User: The target is a bacterial RNA methyltransferase, possibly a single domain of it: MKQRGYLAVGLHDPKMMKNIAGVLRACGCYEAAMLAVSGTRYRRHRCDTIKHWKSMPMLEVEDLRTVLAYGCTPVAVDLVPGAVSLVDYKHPARAFYIFGAEDGTLDDSVLAWCTARVMVPTRTCMNLASCVNVVLYDRLQKQLRARESSPDSPTMPSAIPLALPQCPEE
The starting minibinder is: MKEVDLPDNASPEEVVEKVKEALDEEDREFIKKSLEDEDEPLLPILLKSPDGTYWFVFLSAEPEDKGKLRIINNETKEVLILDV

Folding the sequences together gives this model.
Amino acid sequence: MKQRGYLAVGLHDPKMMKNIAGVLRACGCYEAAMLAVSGTRYRRHRCDTIKHWKSMPMLEVEDLRTVLAYGCTPVAVDLVPGAVSLVDYKHPARAFYIFGAEDGTLDDSVLAWCTARVMVPTRTCMNLASCVNVVLYDRLQKQLRARESSPDSPTMPSAIPLALPQCPEE
Amino acid sequence: MKEVDLPDNASPEEVVEKVKEALDEEDREFIKKSLEDEDEPLLPILLKSPDGTYWFVFLSAEPEDKGKLRIINNETKEVLILDV
Repeated sequence: MKQRGYLAVGLHDPKMMKNIAGVLRACGCYEAAMLAVSGTRYRRHRCDTIKHWKSMPMLEVEDLRTVLAYGCTPVAVDLVPGAVSLVDYKHPARAFYIFGAEDGTLDDSVLAWCTARVMVPTRTCMNLASCVNVVLYDRLQKQLRARESSPDSPTMPSAIPLALPQCPEE
Repeated sequence: MKEVDLPDNASPEEVVEKVKEALDEEDREFIKKSLEDEDEPLLPILLKSPDGTYWFVFLSAEPEDKGKLRIINNETKEVLILDV
């Protein structure tokens, strides 16, 4: 029925600034409200680049839990015990997705406060920014399919166009 | 998300006042009630200064701050708590 909820992304102790830049691009594409990054391994001079990023906020925090918004489900995305396959996952309308570092898995510092655990079922490790894109597109496509499946009154318009056709014959 | 202009070097008091000015009646009702269905966005407010710093404003999920706004500066990491 409704088109949007709340979407935010958290990166726990990422190593490579280029992956953070890729995640920022993904967040812009999917209209995430905020990107939070914890840890100290990326360099501060990339903060100047981040200051010029105008499409969405990025917050550098010591603990990602401190930027969890009320009513938002914290979803850990990693190959961790109890993680369900992304294929079968029903995304909450208000979600804070937490991704681990390129060179590790999420530990109890994050998992203890995440109420859902999801894994992307691929044969080998996926690049951090690619993983964010896959998860966020899976969320988007499931939202779009849910709107297409919603019953519509025969007397009411049912869809909001996502792309307008170009009709030059005007 | 609401975007609000903020002068450079705004004091914590000026930040709080700008946040209060940005809240409308619906925002205040949302803060006082549980979230309605998941089809409405949370109450994000972004206060932006010309020098590129900003404060991100959101309703805290921390138990000790339930019902309060958390206001975070992206550069200094200063945190303000506002009880509306």

Reply: All structures and binding effects here are computed rather than measured, and may be mistaken.

User: If we introduce P41E/A61G/R70K, should we expect the binder to improve?

Reply: Yes, a large improvement is expected, and this becomes the running best. The binder's strand residue Lys70 hydrogen-bonds to the backbone of target Thr66, which arginine only grazes. In the binder's loops, Gly61 gives up alanine's packing against target Leu68 but keeps the backbone hydrogen bond, and position 41 trades a faint contact with target Arg94 for one with Gly5. Glycine may let its loop settle more comfortably, but no replacement can be credited alone.

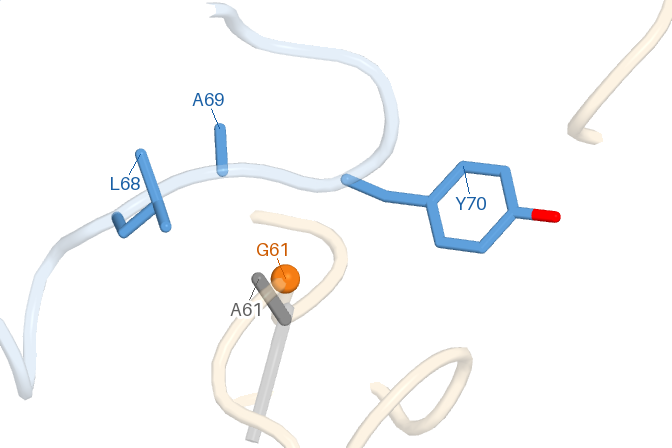
A61G, with the old side chain in gray, the new residue in orange, and target Leu68, Ala69 and Tyr70 in blue. Only one of the repeated predictions is pictured each time, with dashes for its possible hydrogen bonds; the text goes by what most predictions agree on, which may be fewer bonds.

User: Predict the consequence of L35Q/G52W/P63W for target engagement.

Reply: Probably much weaker engagement. In the running best, helix residue Leu35 and loop residue Pro63 rest against target Arg94 and Arg65 respectively, while strand residue Gly52 has no lasting contact. The variant cannot be placed reliably, so the cause is uncertain. Bulky tryptophans may disturb backbone shapes that glycine and proline support.

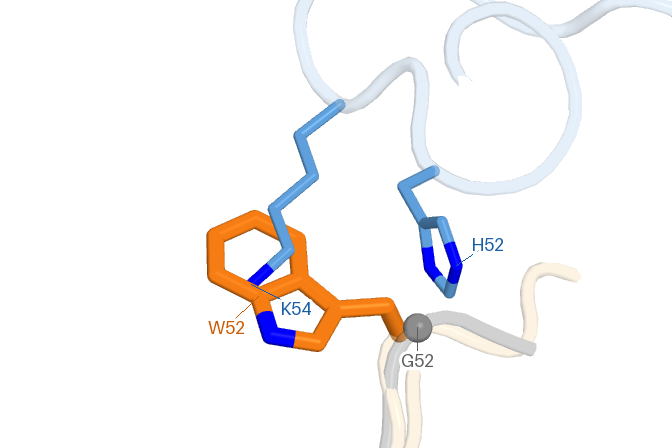
G52W near target His52 and Lys54, with the variant laid onto the earlier pose.

User: Characterise the effect of K32F/Y54F/G61F on binding.

Reply: Very unfavourable: predicted binding suffers, and no dependable complex emerges. Beforehand, binder Lys32 lies against target Tyr70, and binder Tyr54 touches target Pro57 and hydrogen-bonds to the Met58 backbone. Phe54 lacks the hydroxyl that probably makes this bond, and Phe61 may strain the loop bonded to target Leu68.

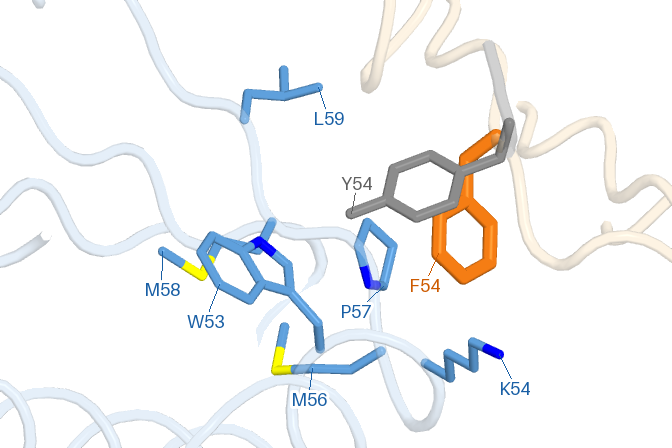
Y54F beside target Trp53, Pro57 and Met58.

User: Rank K32F/L59N/P63W against the running best: which binds more strongly?

Reply: The running best is predicted to bind far more strongly. Binder positions 32 and 63 lose their respective contacts with target Tyr70 and Arg65, despite their larger side chains. On the binder's strand, Asn59 keeps leucine's backbone hydrogen bond and packing with target Tyr70, though it is a less hydrophobic partner for the ring. A new contact between binder Tyr54 and target Trp53 apparently cannot compensate.

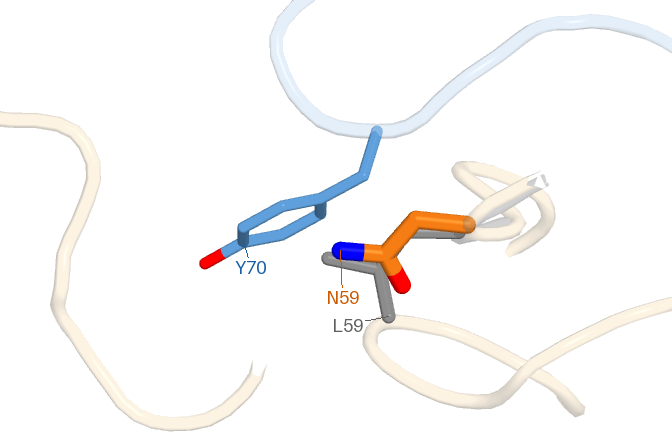
L59N beside target Tyr70.

User: Would L35F/F56Q/K70E disrupt binding?

Reply: Yes, severe disruption is predicted, with no trustworthy placement. The binder's strand residue Phe56 normally sits on a hydrophobic patch of target Ala33, Met34, Pro57 and Leu59, which polar glutamine probably suits poorly. Glu70 cannot donate lysine's hydrogen bond to the backbone of target Thr66, and Phe35 adds bulk where leucine meets target Arg94.

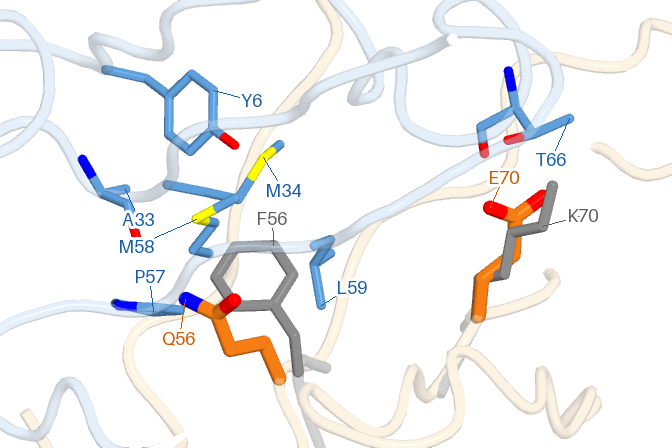
F56Q and K70E laid onto the earlier pose, near target Met34, Pro57, Leu59 and Thr66.

User: Is the G61W/P63Q/G67M variant an upgrade or a downgrade?

Reply: A large predicted downgrade. Binder loop residues Trp61 and Met67 both lean on target Tyr70, but Gly61's backbone bond to target Leu68 disappears, as does Pro63's contact with target Arg65. Binder Lys32 and Lys66 also leave Tyr70, and Glu62 leaves target Thr66. The added bulk seems to displace more useful interactions.

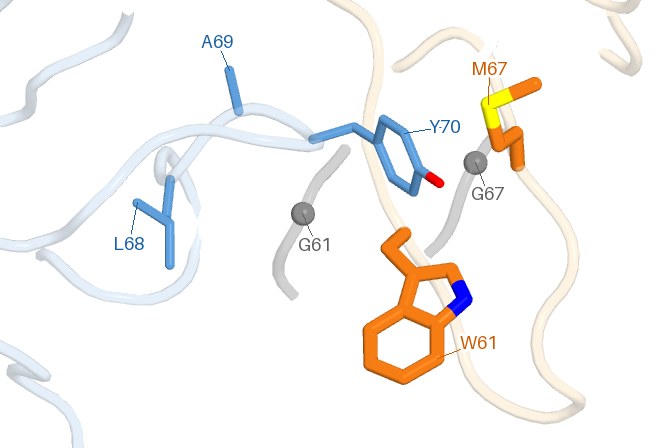
G61W and G67M beside target Leu68, Ala69 and Tyr70.

User: Should we expect L46P/Y54I/K70T to improve the binder?

Reply: No, expect a steep decline. With the variant's placement unresolved, only the old contacts offer clues: binder Leu46 and Tyr54 both touch target Pro57. Proline may distort the strand at 46, isoleucine has no hydroxyl for the target's Met58 backbone, and threonine may be too short to reach target Thr66.

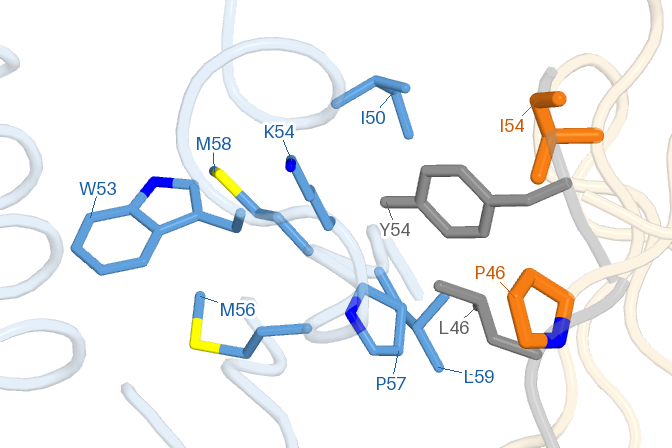
Y54I and L46P near target Trp53, Pro57 and Met58.

User: What would L35R/L46M/K70G do to target engagement?

Reply: Probably weaken it greatly, and no convincing complex is found. Binder Arg35 would put a positive charge where leucine meets target Arg94, and Gly70 has no side chain to reach target Thr66. Met46 stays hydrophobic at the position facing target Pro57, but its own effect cannot be separated.

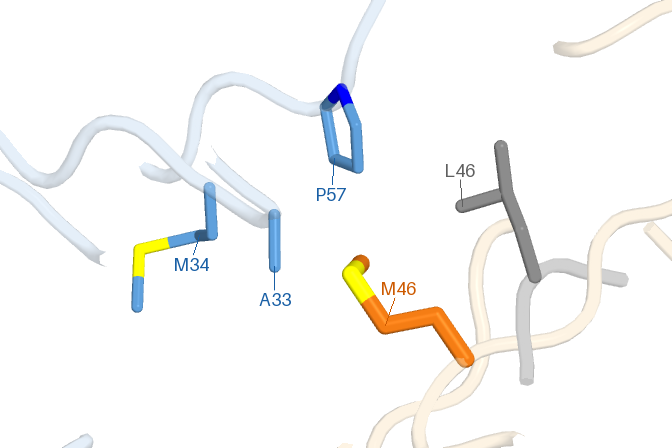
L46M laid onto the earlier pose, near target Ala33, Met34 and Pro57.

User: How would you characterise F56L/F58H/K70A?

Reply: As strongly unfavourable for predicted binding, with the binder's position left uncertain. Leu56 offers the hydrophobic patch less surface, His58 puts a more polar ring where phenylalanine covers target Val67 and Ala69, and Ala70 cannot make lysine's bond to target Thr66. Any of these strand replacements could contribute.

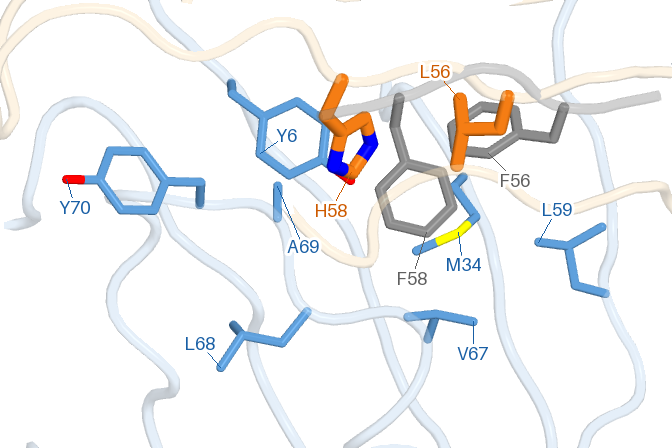
F56L and F58H near target Met34, Leu59, Val67 and Ala69.

User: Which binds more strongly, E41L/P44V/F56L or the running best?

Reply: Neither; they look about equivalent in the predictions, so the running best stays. Binder Leu56 loses target Ala33 but retains Met34, Pro57 and Leu59. Binder Leu41 settles against target Arg4 and Gly5, while Val44 meets target Tyr6 more lightly than proline does. Elsewhere, bonds to target Arg94 appear and some packing on Tyr70 and Arg65 goes. Leu56 seems tolerable here, which suggests that F58H or K70A drives the previous decline, unless the other changes here compensate.

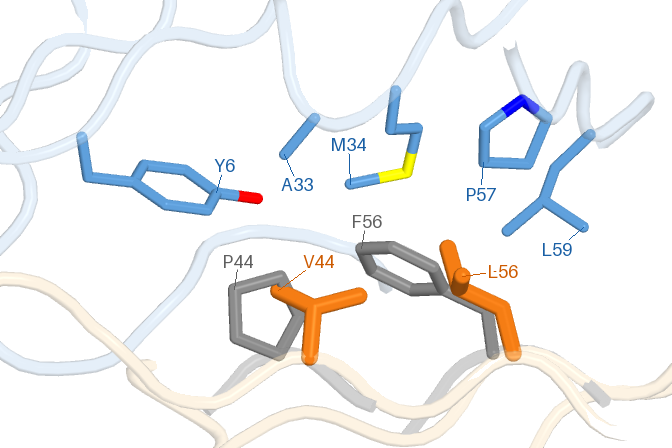
F56L and P44V near target Tyr6, Ala33, Met34, Pro57 and Leu59.

User: Would M1R/E40V/V79I disrupt binding?

Reply: No, it is predicted to enhance binding and becomes the running best. Binder Arg1 keeps methionine's contact with target Pro57, loses Ala33 and adds a hydrogen bond to the Ser55 backbone. Loop residue Val40 gives target Tyr70 a nonpolar partner where glutamate has no stable contact, and strand residue Ile79 just brushes target Thr66. The binder also shifts, giving up some packing while its Ser34 and Glu38 reach Tyr70 and its Asp39 forms a salt bridge with target Arg94. The gain may reflect this whole rearrangement.

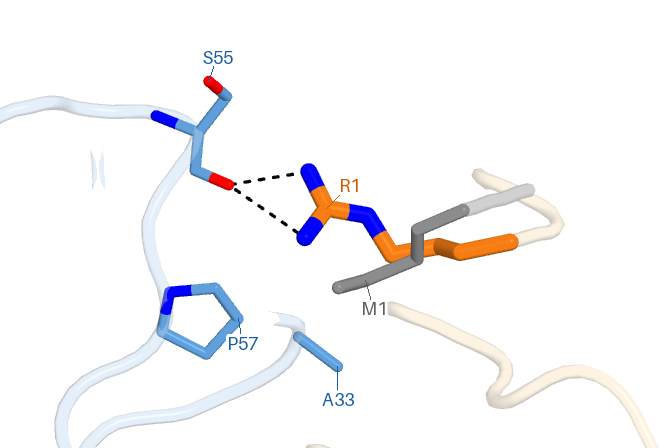
M1R beside target Ala33, Ser55 and Pro57.

User: For binding, is V40Y/G61I/I79H an upgrade or a downgrade?

Reply: A major downgrade is expected. Binder Ile61 touches target Arg65, Leu68, Ala69 and Tyr70 but forfeits glycine's backbone bond. Binder position 40 leaves Tyr70, position 79 leaves target Thr66, and Glu64 loses its salt bridge to Arg65. Again, extra packing at 61 does not appear to repay what is lost.

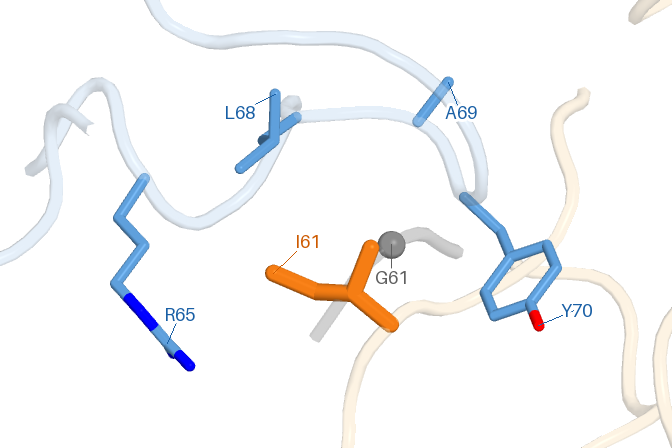
G61I among target Arg65, Leu68, Ala69 and Tyr70.

User: If we introduce R1F/V40D/S60Y, should binding improve?

Reply: No, expect a sharp decline, with no well-defined complex to inspect. Binder Phe1 cannot reproduce arginine's bond to target Ser55, and Asp40 puts a charge where valine meets target Tyr70. Tyr60 may crowd a loop where serine only skims target Leu68 through Tyr70.

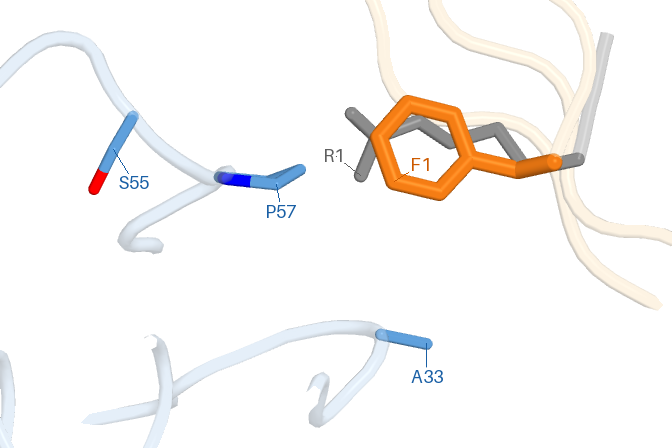
R1F beside target Ala33, Ser55 and Pro57.

User: Predict how R1V/D37L/P44F affects engagement.

Reply: Probably weaker engagement. Binder Val1 loses arginine's hold on target Ser55 and Pro57, plausibly through shorter reach, and loop position 44 moves from target Tyr6 to Ala33. The backbones of binder Leu37 and Ser34 now bond to target Arg94, but Asp39's salt bridge to it is gone.

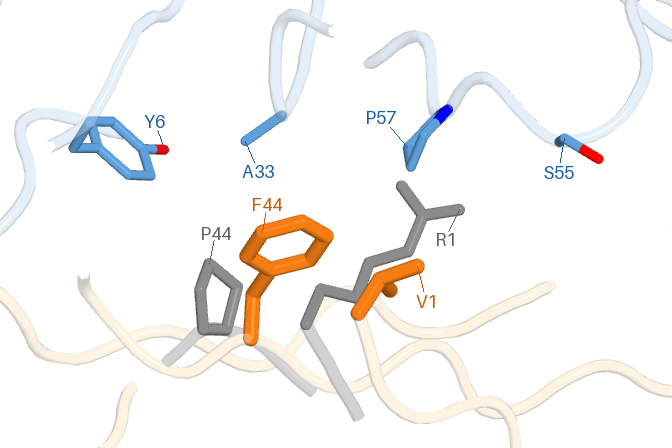
R1V and P44F near target Tyr6, Ala33, Ser55 and Pro57.

User: Characterise the effect of E41I/F58L/E62P.

Reply: Very unfavourable: modelled binding suffers and the binder shifts. In the running best, loop residues Glu41 and Glu62 form salt bridges with target Arg94 and Arg65 respectively. Their replacements still touch those arginines but cannot pair with their charges, and Glu41's bond to the target's Arg4 backbone vanishes. Binder Leu58 keeps target Val67 but loses Leu68 and Ala69. Both charge and coverage may matter.

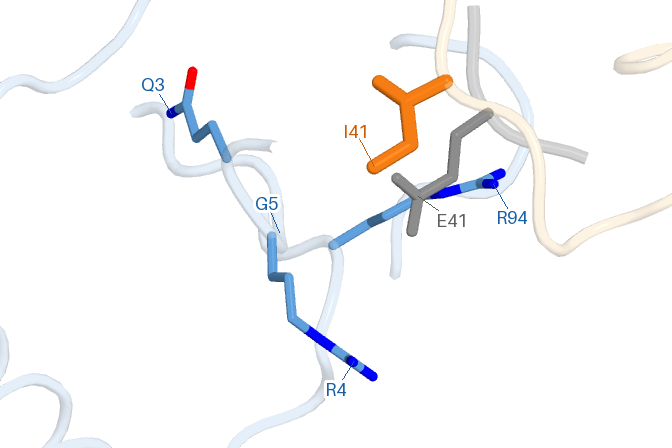
E41I near target Gln3, Arg4, Gly5 and Arg94.

User: Rank E41H/F56I/G61P against the running best.

Reply: The running best is predicted to bind much more strongly. The variant moves, and none of its replaced residues keeps a steady contact, whether with target Arg94, the hydrophobic patch or Leu68. Proline lacks a backbone amide hydrogen and restricts the loop, while histidine lacks glutamate's negative charge, but the contacts do not reveal what triggers the move.

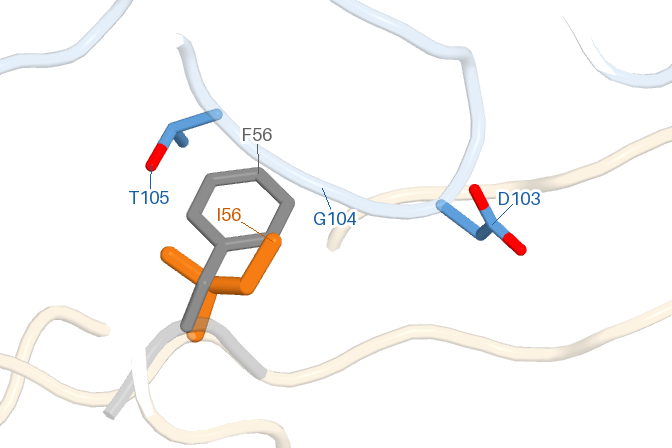
F56I with the old binder laid onto the new pose, near target Asp103, Gly104 and Thr105.

User: Which design is best overall?

Reply: The one carrying P41E/A61G/R70K and M1R/E40V/V79I, predicted to bind far better than the start, with a confidently modelled interface: RKEVDLPDNASPEEVVEKVKEALDEEDREFIKKSLEDEDVELLPILLKSPDGTYWFVFLSGEPEDKGKLKIINNETKEILILDV

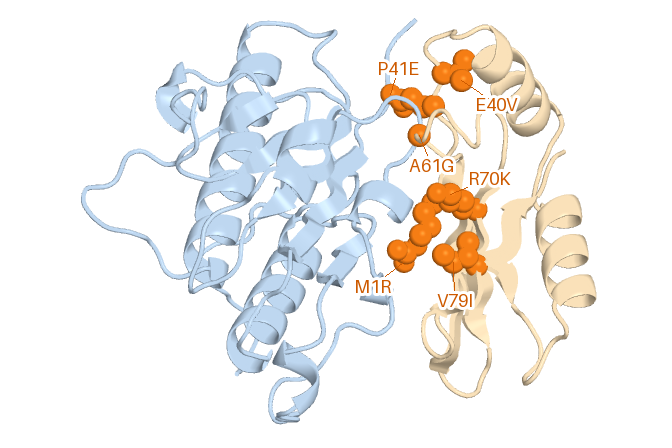
The final complex, with the target pale blue, the binder pale orange and side chains that differ from the start as orange spheres.

User: What does this target want from a binder?

Reply: The predictions favour a hydrophobic strand surface: binder Leu46 and Tyr54 against target Pro57, Phe56 on the patch around target Met34, and Phe58 across target Val67 to Ala69. Leucine may serve at 56. Binder Leu59 and Gly61 add backbone bonds to target Tyr70 and Leu68 respectively, and a compact nonpolar residue at 40 suits the Tyr70 ring.

Around that core, they favour long hydrogen-bond donors, binder Arg1 and Lys70, for the backbones of target Ser55 and Thr66. They also favour complementary charges: binder Asp39 and Glu41 for target Arg94, Glu62 and Glu64 for target Arg65, and Lys77 for target Glu60.

Because the replacements come in groups, each preference is an inference. Together, the predictions argue against bulk or proline at binder position 61, polar residues at 56 and 58, shorter side chains at 1 and 70, and trading salt bridges or backbone bonds for extra packing.